# Side-chain swaps in a minibinder against a bacterial sugar phosphate isomerase/epimerase

The starting design is a 69-residue, three-helix minibinder modelled with its first two helices against a largely helical patch of a bacterial sugar phosphate isomerase/epimerase.

Target sequence: MAHGTFGTAINCMDGRAQLPVITWLKEQYGLDYVDMITEAGAAKALLEGTPEQAASVLARVRVSVEKHGSRIVAIVGHDDCAGNPVSEEEHRRHIAASVAVARAWGLPVEVIGLWLGNDWQIECIDA

Starting binder sequence: QSERRRRRMVRAVIEAVAQGLESNDGASMRKQLRYVIRFLEENVDEEYREEAERVIAELRRRLRELRER

Computed backbone of the complex, before any changes:
């Protein structure tokens, strides 16, 4: 049984995008830990990935929710993302669509979208 | 092309609905379903209209069932 409070982030694997997201989620939601589920572009993995890739992401989210008790799932996009090399405006639309994907899973969690800008600050996207 | 990307996003959401899990929190599930319905309504085009309408109808049925409990 895991101790402490956990949240979940579906995040880009880019090393620059780890600590800012972890820190923000811990501060905003009073979490002890954040499970980092990484892909080469989080939104791209959820929207354009193979069925196997989508299933792998969901399986890891289920571990976070079921074993660690996570009740918040963040889907994160960031500026200068090699995995999703589109304009900021388009990337934000991809995050909103990915939030819809995650909400459609029907897990007992809050789902939020986050944008990590070129200043490495977090903005919560209101879809 | 932006229409192709929008269709991919709609398809991804439709597929996620088909894979959806049971929720044990009616209030949380209602919020999630309303968001998904709104997303589909705002983004569907003619290519996916019929499929999206069927999915929306199913989600609205689920939403009504949750409100009645």
């Amino acid at each position: 049984m895991a101790h402490g409070t956990f949240g979940t982030a579906i995040n880009c694997m880019d090393g620059r995008a780890q600590l800012p997201v972890i820190t923000w989620l811990k501060e905003q939601y009073g979490l002890d830990y954040v499970d980092m589920i990484t892909e080469a572009g989080a939104a791209k993995a959820l929207l354009e990935g193979t069925p196997e890739q989508a299933a792998s992401v969901l399986a890891r989210v289920r571990v976070s929710v079921e074993k660690h008790g996570s009740r918040i799932v963040a889907i994160v996009g960031h500026d200068d993302c090699a995995g999703n090399p589109v304009s900021e405006e388009e990337h934000r639309r991809h995050i909103a669509a990915s939030v819809a994907v995650a909400r459609a899973w029907g897990l007992p969690v809050e789902v939020i979208g986050l944008w990590l800008g070129n200043d490495w600050q977090i903005e919560c996207i209101d879809a | 092309q932006s229409e192709r990307r929008r269709r991919r996003m709609v398809r991804a959401v439709i597929e996620a609905v088909a894979q959806g899990l049971e929720s044990n929190d009616g209030a949380s599930m209602r919020k999630q379903l309303r968001y998904v319905i709104r997303f589909l309504e705002e983004n569907v085009d003619e290519e996916y209209r019929e499929e999206a309408e069927r999915v929306i109808a199913e989600l609205r049925r689920r939403l009504r069932e949750l409100r009645e409990r």

On binder helix 1, Arg5 and Arg8 form salt bridges with target Glu90 and Glu48, while Met9, Ala12, Val13 and Ala16 cover a mostly nonpolar surface that includes target Leu47, Ala97, Ala100 and Val101. On helix 2, Tyr35, Val36 and Phe39 lie along target residues 96 to 104, and Gln32 reaches the backbone just beyond them.

All structures and binding effects described here, however plausible, are computed rather than measured. Each step is compared with the parent, the best design so far. Residues belong to the binder unless marked as the target's.

Step 1. Lys31Arg leaves predicted binding essentially unchanged. Both side chains form a salt bridge with target Glu110. Arginine avoids lysine's close approach to the like-charged target Arg103, and Val13 gains contact with target Val101, but neither brings a clear benefit. The parent is kept.

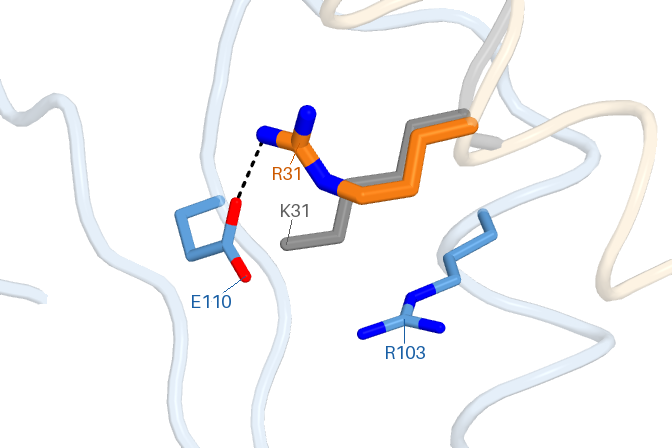
Lys31Arg is shown with the old side chain in gray, the new one in orange, and target Arg103 and Glu110 in blue. Only one of the repeated predictions is pictured each time, with dashes for its possible hydrogen bonds; a bond that most other predictions lack is treated as absent in the text.

Step 2. Val13Tyr + Tyr35Arg + Val36Phe ranks far worse and is discarded. In the parent, Val13 and Val36 rest against target Ala100 and Ala104, respectively, while Tyr35 covers target Val99, Ala100 and Arg103 and hydrogen-bonds to the backbone of target Ala96. The variant has no reliable pose. Crowding by the new rings and repulsion between Arg35 and target Arg103 are both plausible, but cannot be separated.

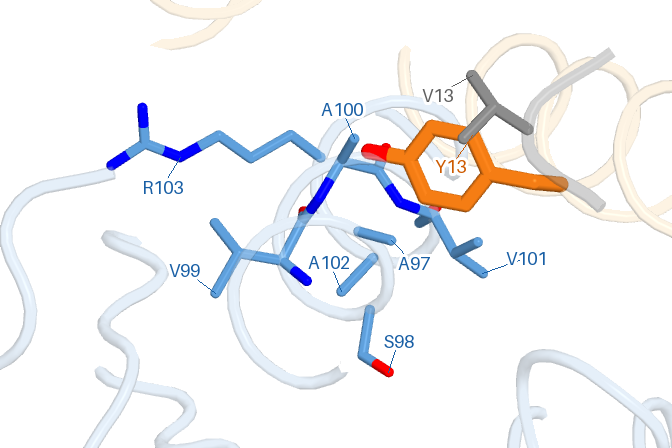
Val13Tyr is overlaid on the parent's pose beside target residues Ala97 through Arg103.

Step 3. Ser23Gly has no appreciable effect on predicted binding. Serine makes no persistent target contact in this parent, and glycine only grazes target Gly106, so there seems little to lose or gain. Ser23 stays.

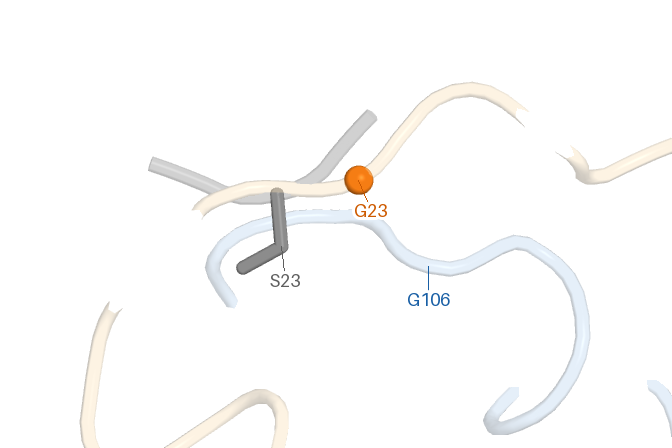
Ser23Gly is shown near target Gly106.

Step 4. Ala12Ile is predicted to impair binding and is rejected. Alanine's methyl group sits against target Leu47, whereas with isoleucine the binder cannot be placed with confidence. The helix probably approaches too closely here to admit a larger side chain, even a hydrophobic one.

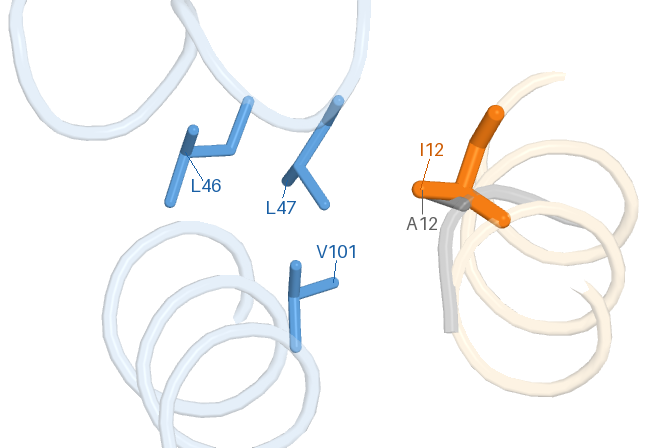
Ala12Ile is shown with target Leu46, Leu47 and Val101.

Step 5. Arg5Glu + Gln19Gly + Met29Gln is predicted to stabilize the complex and becomes the parent. Glu5 trades arginine's salt bridge with target Glu90 for one with target Arg93 and a hydrogen bond to target His94, although it now lies near Glu90's like charge. Position 19 has no lasting contact before or after, Gln29 touches target Gly106 more lightly than methionine did, and Ser28 gains a hydrogen bond to the backbone of target Val109. The new Glu5 contacts are an attractive explanation, but that swap is not isolated.

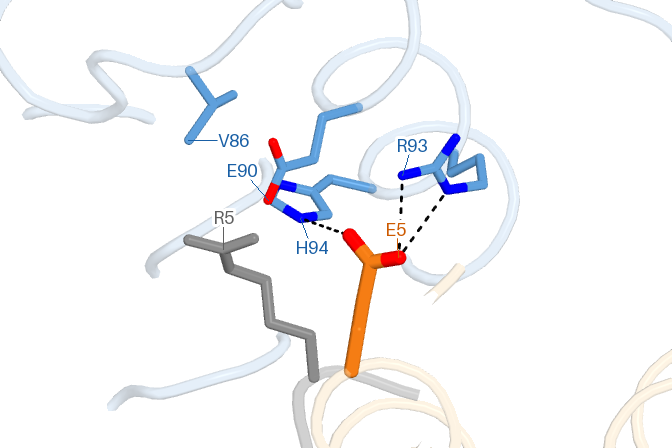
Arg5Glu is shown with target Glu90, Arg93 and His94.

Step 6. With Gln32Asn, the modelled interface improves greatly, and the swap is carried forward. Glutamine lies against target Arg103 and hydrogen-bonds to the backbone of target Leu107 and Val109. Asparagine, one methylene shorter, keeps the Arg103 packing and the Val109 bond and hydrogen-bonds to Arg103 in place of Leu107. Ser28 loses its bond to target Val109. The shorter amide appears better matched to the space beside the arginine.

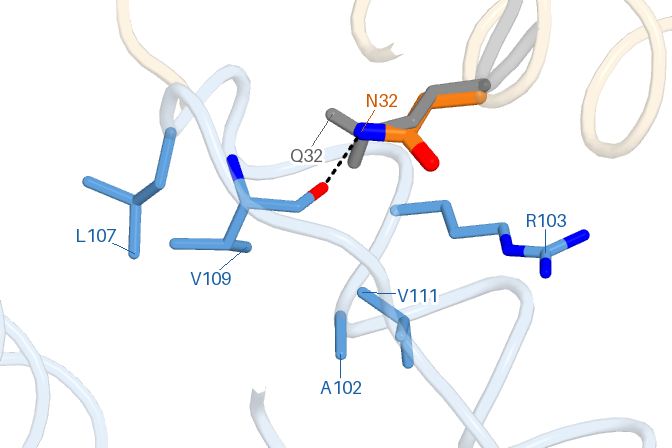
Gln32Asn is shown with target Arg103, Leu107 and Val109.

Step 7. Phe39Leu is predicted to destabilize the complex severely, so Phe39 is retained. The ring covers target Ala97 and Ala100, while leucine scarcely reaches Ala100. The hydrogen bonds from Glu5 to target His94 and from Asn32 to target Arg103 also disappear, and new packing by Val13, Ser28 and Gln29 does not compensate. These small target side chains seem to need a broad partner to cover them.

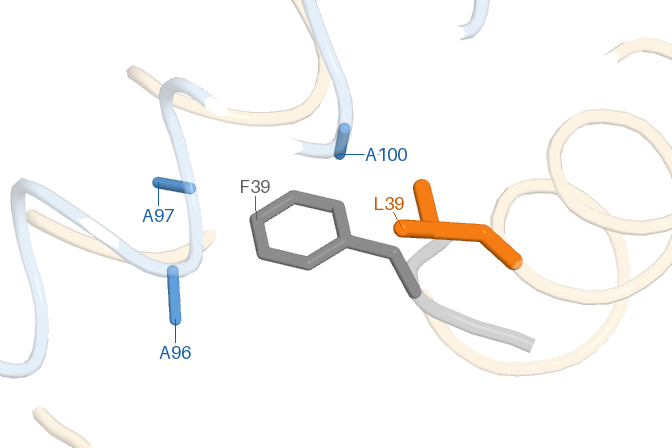
Phe39Leu is shown with target Ala96, Ala97 and Ala100.

Step 8. Ala12Met + Lys31Arg + Tyr35Phe sharply reduces predicted binding and is dropped. No dependable pose emerges. Lys31Arg was neutral in step 1, which points toward the other swaps: methionine adds bulk against target Leu47, as isoleucine did, and phenylalanine lacks the hydroxyl that bonds to the backbone of target Ala96. Either could be responsible.

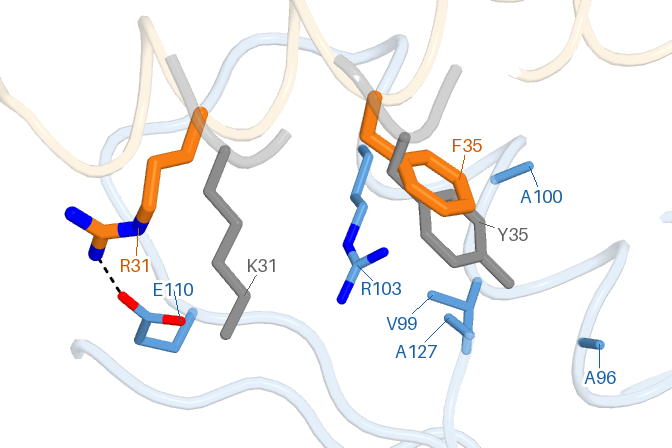
Tyr35Phe and Lys31Arg are shown with target Ala96, Val99, Ala100, Arg103, Glu110 and Ala127.

Step 9. Glu5Ser + Val44Ala + Arg62Lys ranks worse, and the parent stands. Serine hydrogen-bonds to target Glu90 but gives up glutamate's salt bridge with target Arg93 and its contacts with target His94. Asn32 also loses its hydrogen bond to target Arg103. Binder positions 44 and 62 stay clear of the target, so position 5 is the likeliest cause, though effects on the binder's fold remain possible.

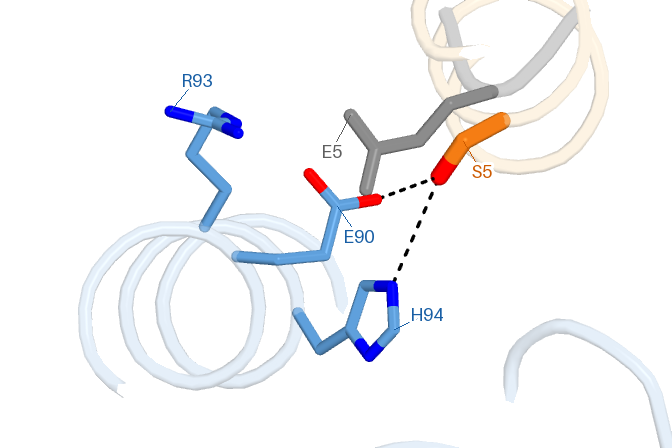
Glu5Ser is shown with target Glu90, Arg93 and His94.

Step 10. With Ala16Met + Gly20Trp + Phe39Met, the modelled interface deteriorates badly, and the swaps are not kept. In the parent, Ala16 meets target Val101, Gly20 skims target Ala104 and Trp105, and Phe39 covers target Ala97 and Ala100. The variant's placement is uncertain. It adds bulk at two close approaches and removes the ring that mattered in step 7, any of which might suffice.

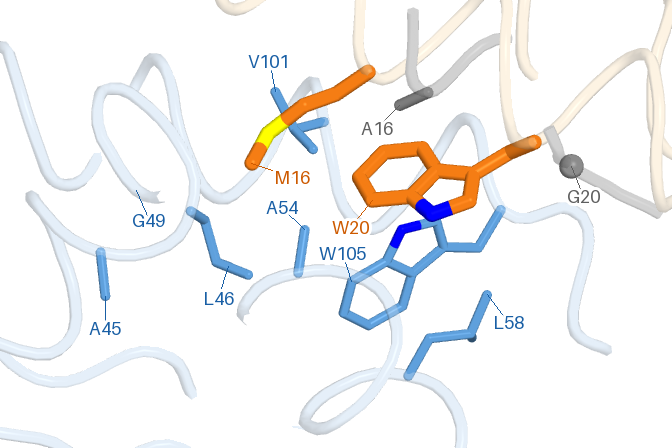
Ala16Met and Gly20Trp are shown with target residues including Leu46, Leu58, Val101 and Trp105.

Step 11. Asn24Met + Arg30Glu is predicted to improve binding and gives the new parent. Asn24, in the loop after helix 1, only brushes target Pro108, whereas methionine settles against target Ala104. Position 30 contacts the target in neither form. Met9 gains packing with target His94 and Ser23 with target Gly106, while hydrogen bonds from Leu21 and Asn32 to the backbone of target Trp105 and Val109, respectively, are lost. Added nonpolar contact may outweigh those losses, although Glu30 could contribute indirectly.

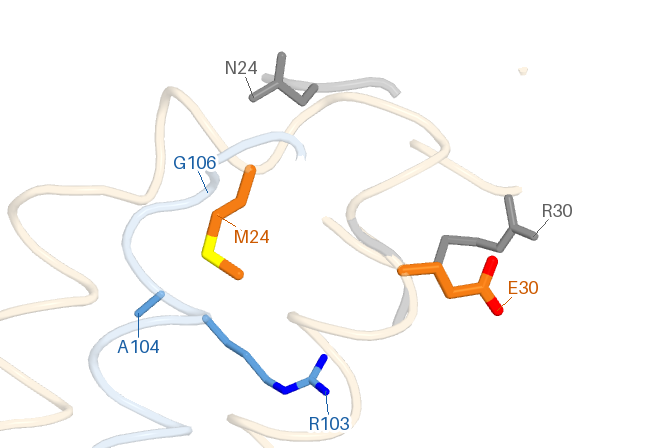
Asn24Met + Arg30Glu is shown with target Arg103, Ala104 and Gly106, with the old binder overlaid on the new pose.

Step 12. Gln1Glu + Gln29Glu + Phe39Gln ranks far below the parent and is discarded. Previously out of contact, position 1 now brings a negative charge near target Glu90. Gln29, which in this parent donates hydrogen bonds to the backbone of target Gly106 and Leu107, becomes a carboxylate that cannot do so and only skirts that loop. Gln39 keeps little of the ring's contact with target Ala96, Ala97 and Ala100. The pose shifts, and Glu5 and Met9 lose packing against target His94. All three swaps may contribute.

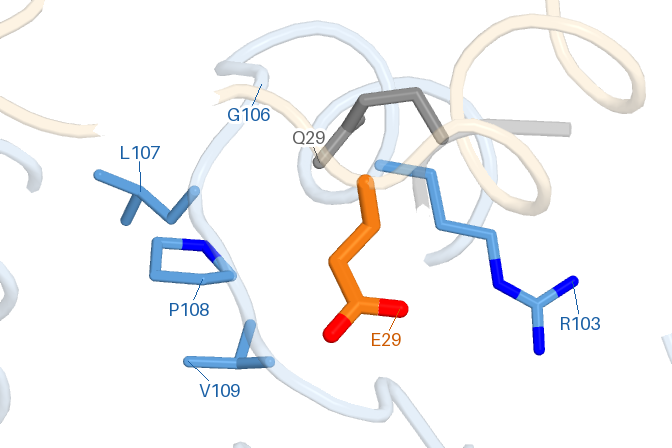
Gln29Glu is shown with target Arg103 and Gly106 through Val109.

Step 13. Ser23Tyr + Met24Asn + Asn32Trp is predicted to impair binding severely and is rejected. No convincing pose is found. The swaps put large rings where Ser23 meets target Gly106 and Asn32 meets target Arg103, and remove the methionine lying on target Ala104. Asn24 was tolerated in earlier parents, so crowding by the rings seems the likelier problem.

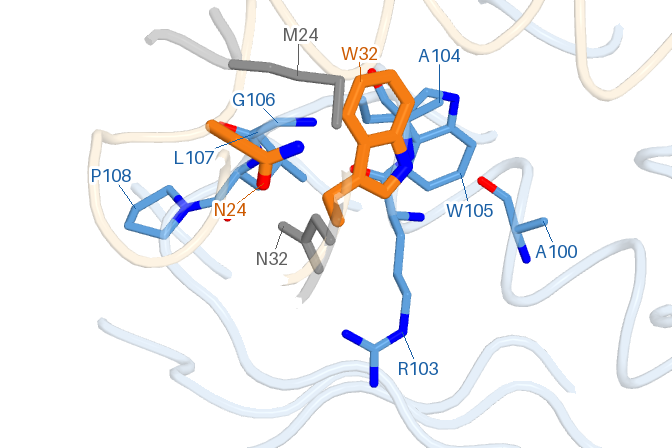
Asn32Trp and Met24Asn are overlaid on the parent's pose beside target Ala100 and Arg103 through Pro108.

Step 14. Glu15Ala + Arg67Glu + Glu68Ala improves predicted binding and is adopted. None of these positions, one on helix 1 and two near the end of helix 3, holds a contact with the target before or after. Alanine generally favors helices, so an effect on the binder's own structure is conceivable, but the contacts do not explain the gain.

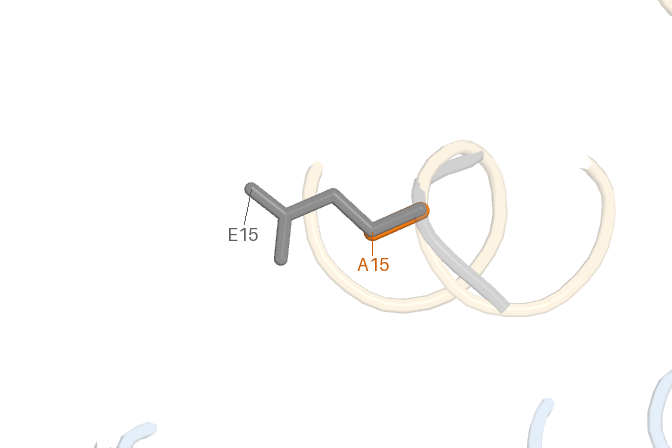
Glu15Ala is shown with no target residue close enough to be drawn.

Step 15. Arg4Glu + Ser23Gln + Glu51Ala ranks much worse, leaving the parent in place. Ser23 fits against target Gly106, while the longer glutamine makes only glancing contact with it and target Arg62. Positions 4 and 51 remain outside the interface. So modest a change in contacts does not readily account for so large a drop.

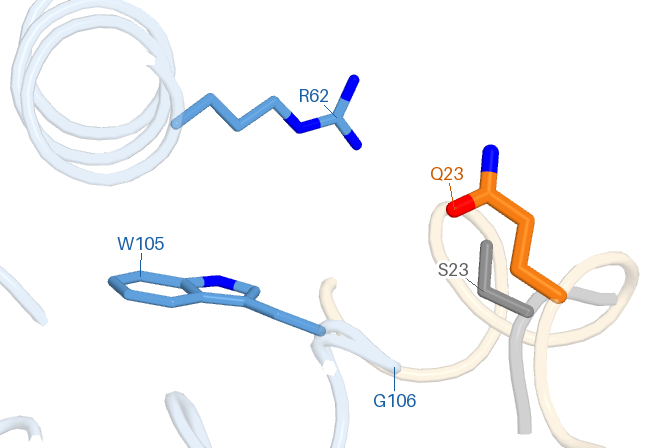
Ser23Gln is shown with target Arg62, Trp105 and Gly106.

Step 16. Glu3Pro + Val17Ala + Ser23Gln is predicted to destabilize the complex and is set aside. Position 3 has no stable target contact, and position 17 grazes target Ala104 in both forms. Gln23 leaves target Gly106 to hydrogen-bond with target Arg62. Asn32 regains its bond to target Val109, but Glu5 loses packing with target His94, Met24 leaves target Ala104, and Gln29 loses its bond to target Gly106. Glutamine may unsettle this region, though it is never tested alone.

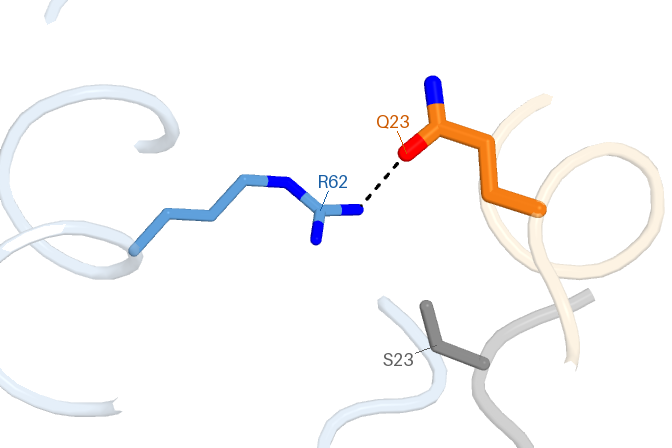
Ser23Gln is shown with target Arg62, with the old binder overlaid on the new pose.

Step 17. With Gln1Glu + Asn32Phe + Arg38Glu, predicted binding is greatly reduced, and the parent is kept. The variant cannot be positioned reliably. In the parent, Gln1 is free of the target and Arg38 just reaches target Ala127. Phenylalanine adds bulk at position 32 and cannot reproduce asparagine's hydrogen bond to target Arg103. That makes it the main suspect, consistent with step 13, although the added negative charges may also matter.

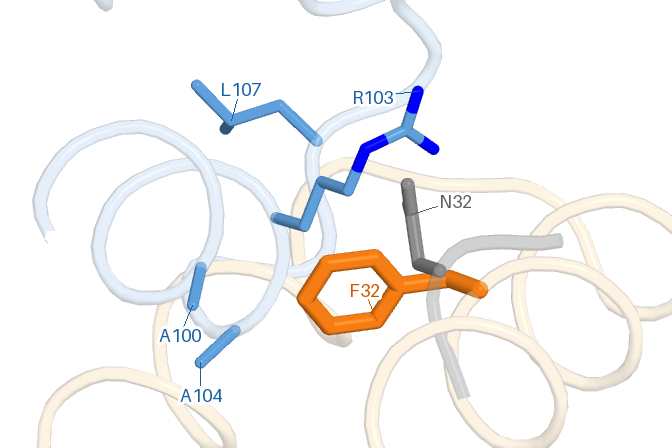
Asn32Phe is overlaid on the parent's pose beside target Ala100, Arg103, Ala104 and Leu107.

The best design overall comes from step 14 and carries Arg5Glu + Glu15Ala + Gln19Gly + Asn24Met + Met29Gln + Arg30Glu + Gln32Asn + Arg67Glu + Glu68Ala. It ranks far better than the start, and its interface is predicted with confidence.

Final binder sequence: QSERERRRMVRAVIAAVAGGLESMDGASQEKNLRYVIRFLEENVDEEYREEAERVIAELRRRLRELEAR

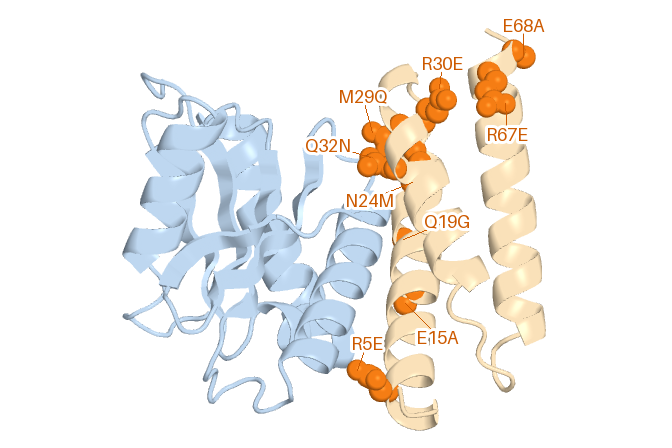
The final complex is shown with the target in pale blue, the binder in pale orange, and side chains that differ from the start as orange spheres.

Against this target, the predictions favor a close nonpolar fit along its alanine-rich helix. Phe39 covers target Ala97 and Ala100, Tyr35 adds a ring and a hydrogen bond to the backbone of target Ala96, and Met9 and Met24 extend the contact toward either end. Compact side chains suit Ala12, against target Leu47, and probably Val13, Ala16, Gly20, Ser23 and Val36.

Around this core, the predictions favor polar groups of suitable length. The clearest case is Asn32 beside target Arg103. Glu5 pairs with target Arg93 and His94, and Gln29 bonds to the backbone of target Gly106 and Leu107, though both are supported only by combined swaps. Arg8, never varied, pairs with target Glu48. The predictions argue most directly against enlarging Ala12 or replacing the Phe39 ring with a smaller side chain and, less conclusively, against aromatic residues at position 32, replacing Tyr35, or adding bulk at the other compact positions.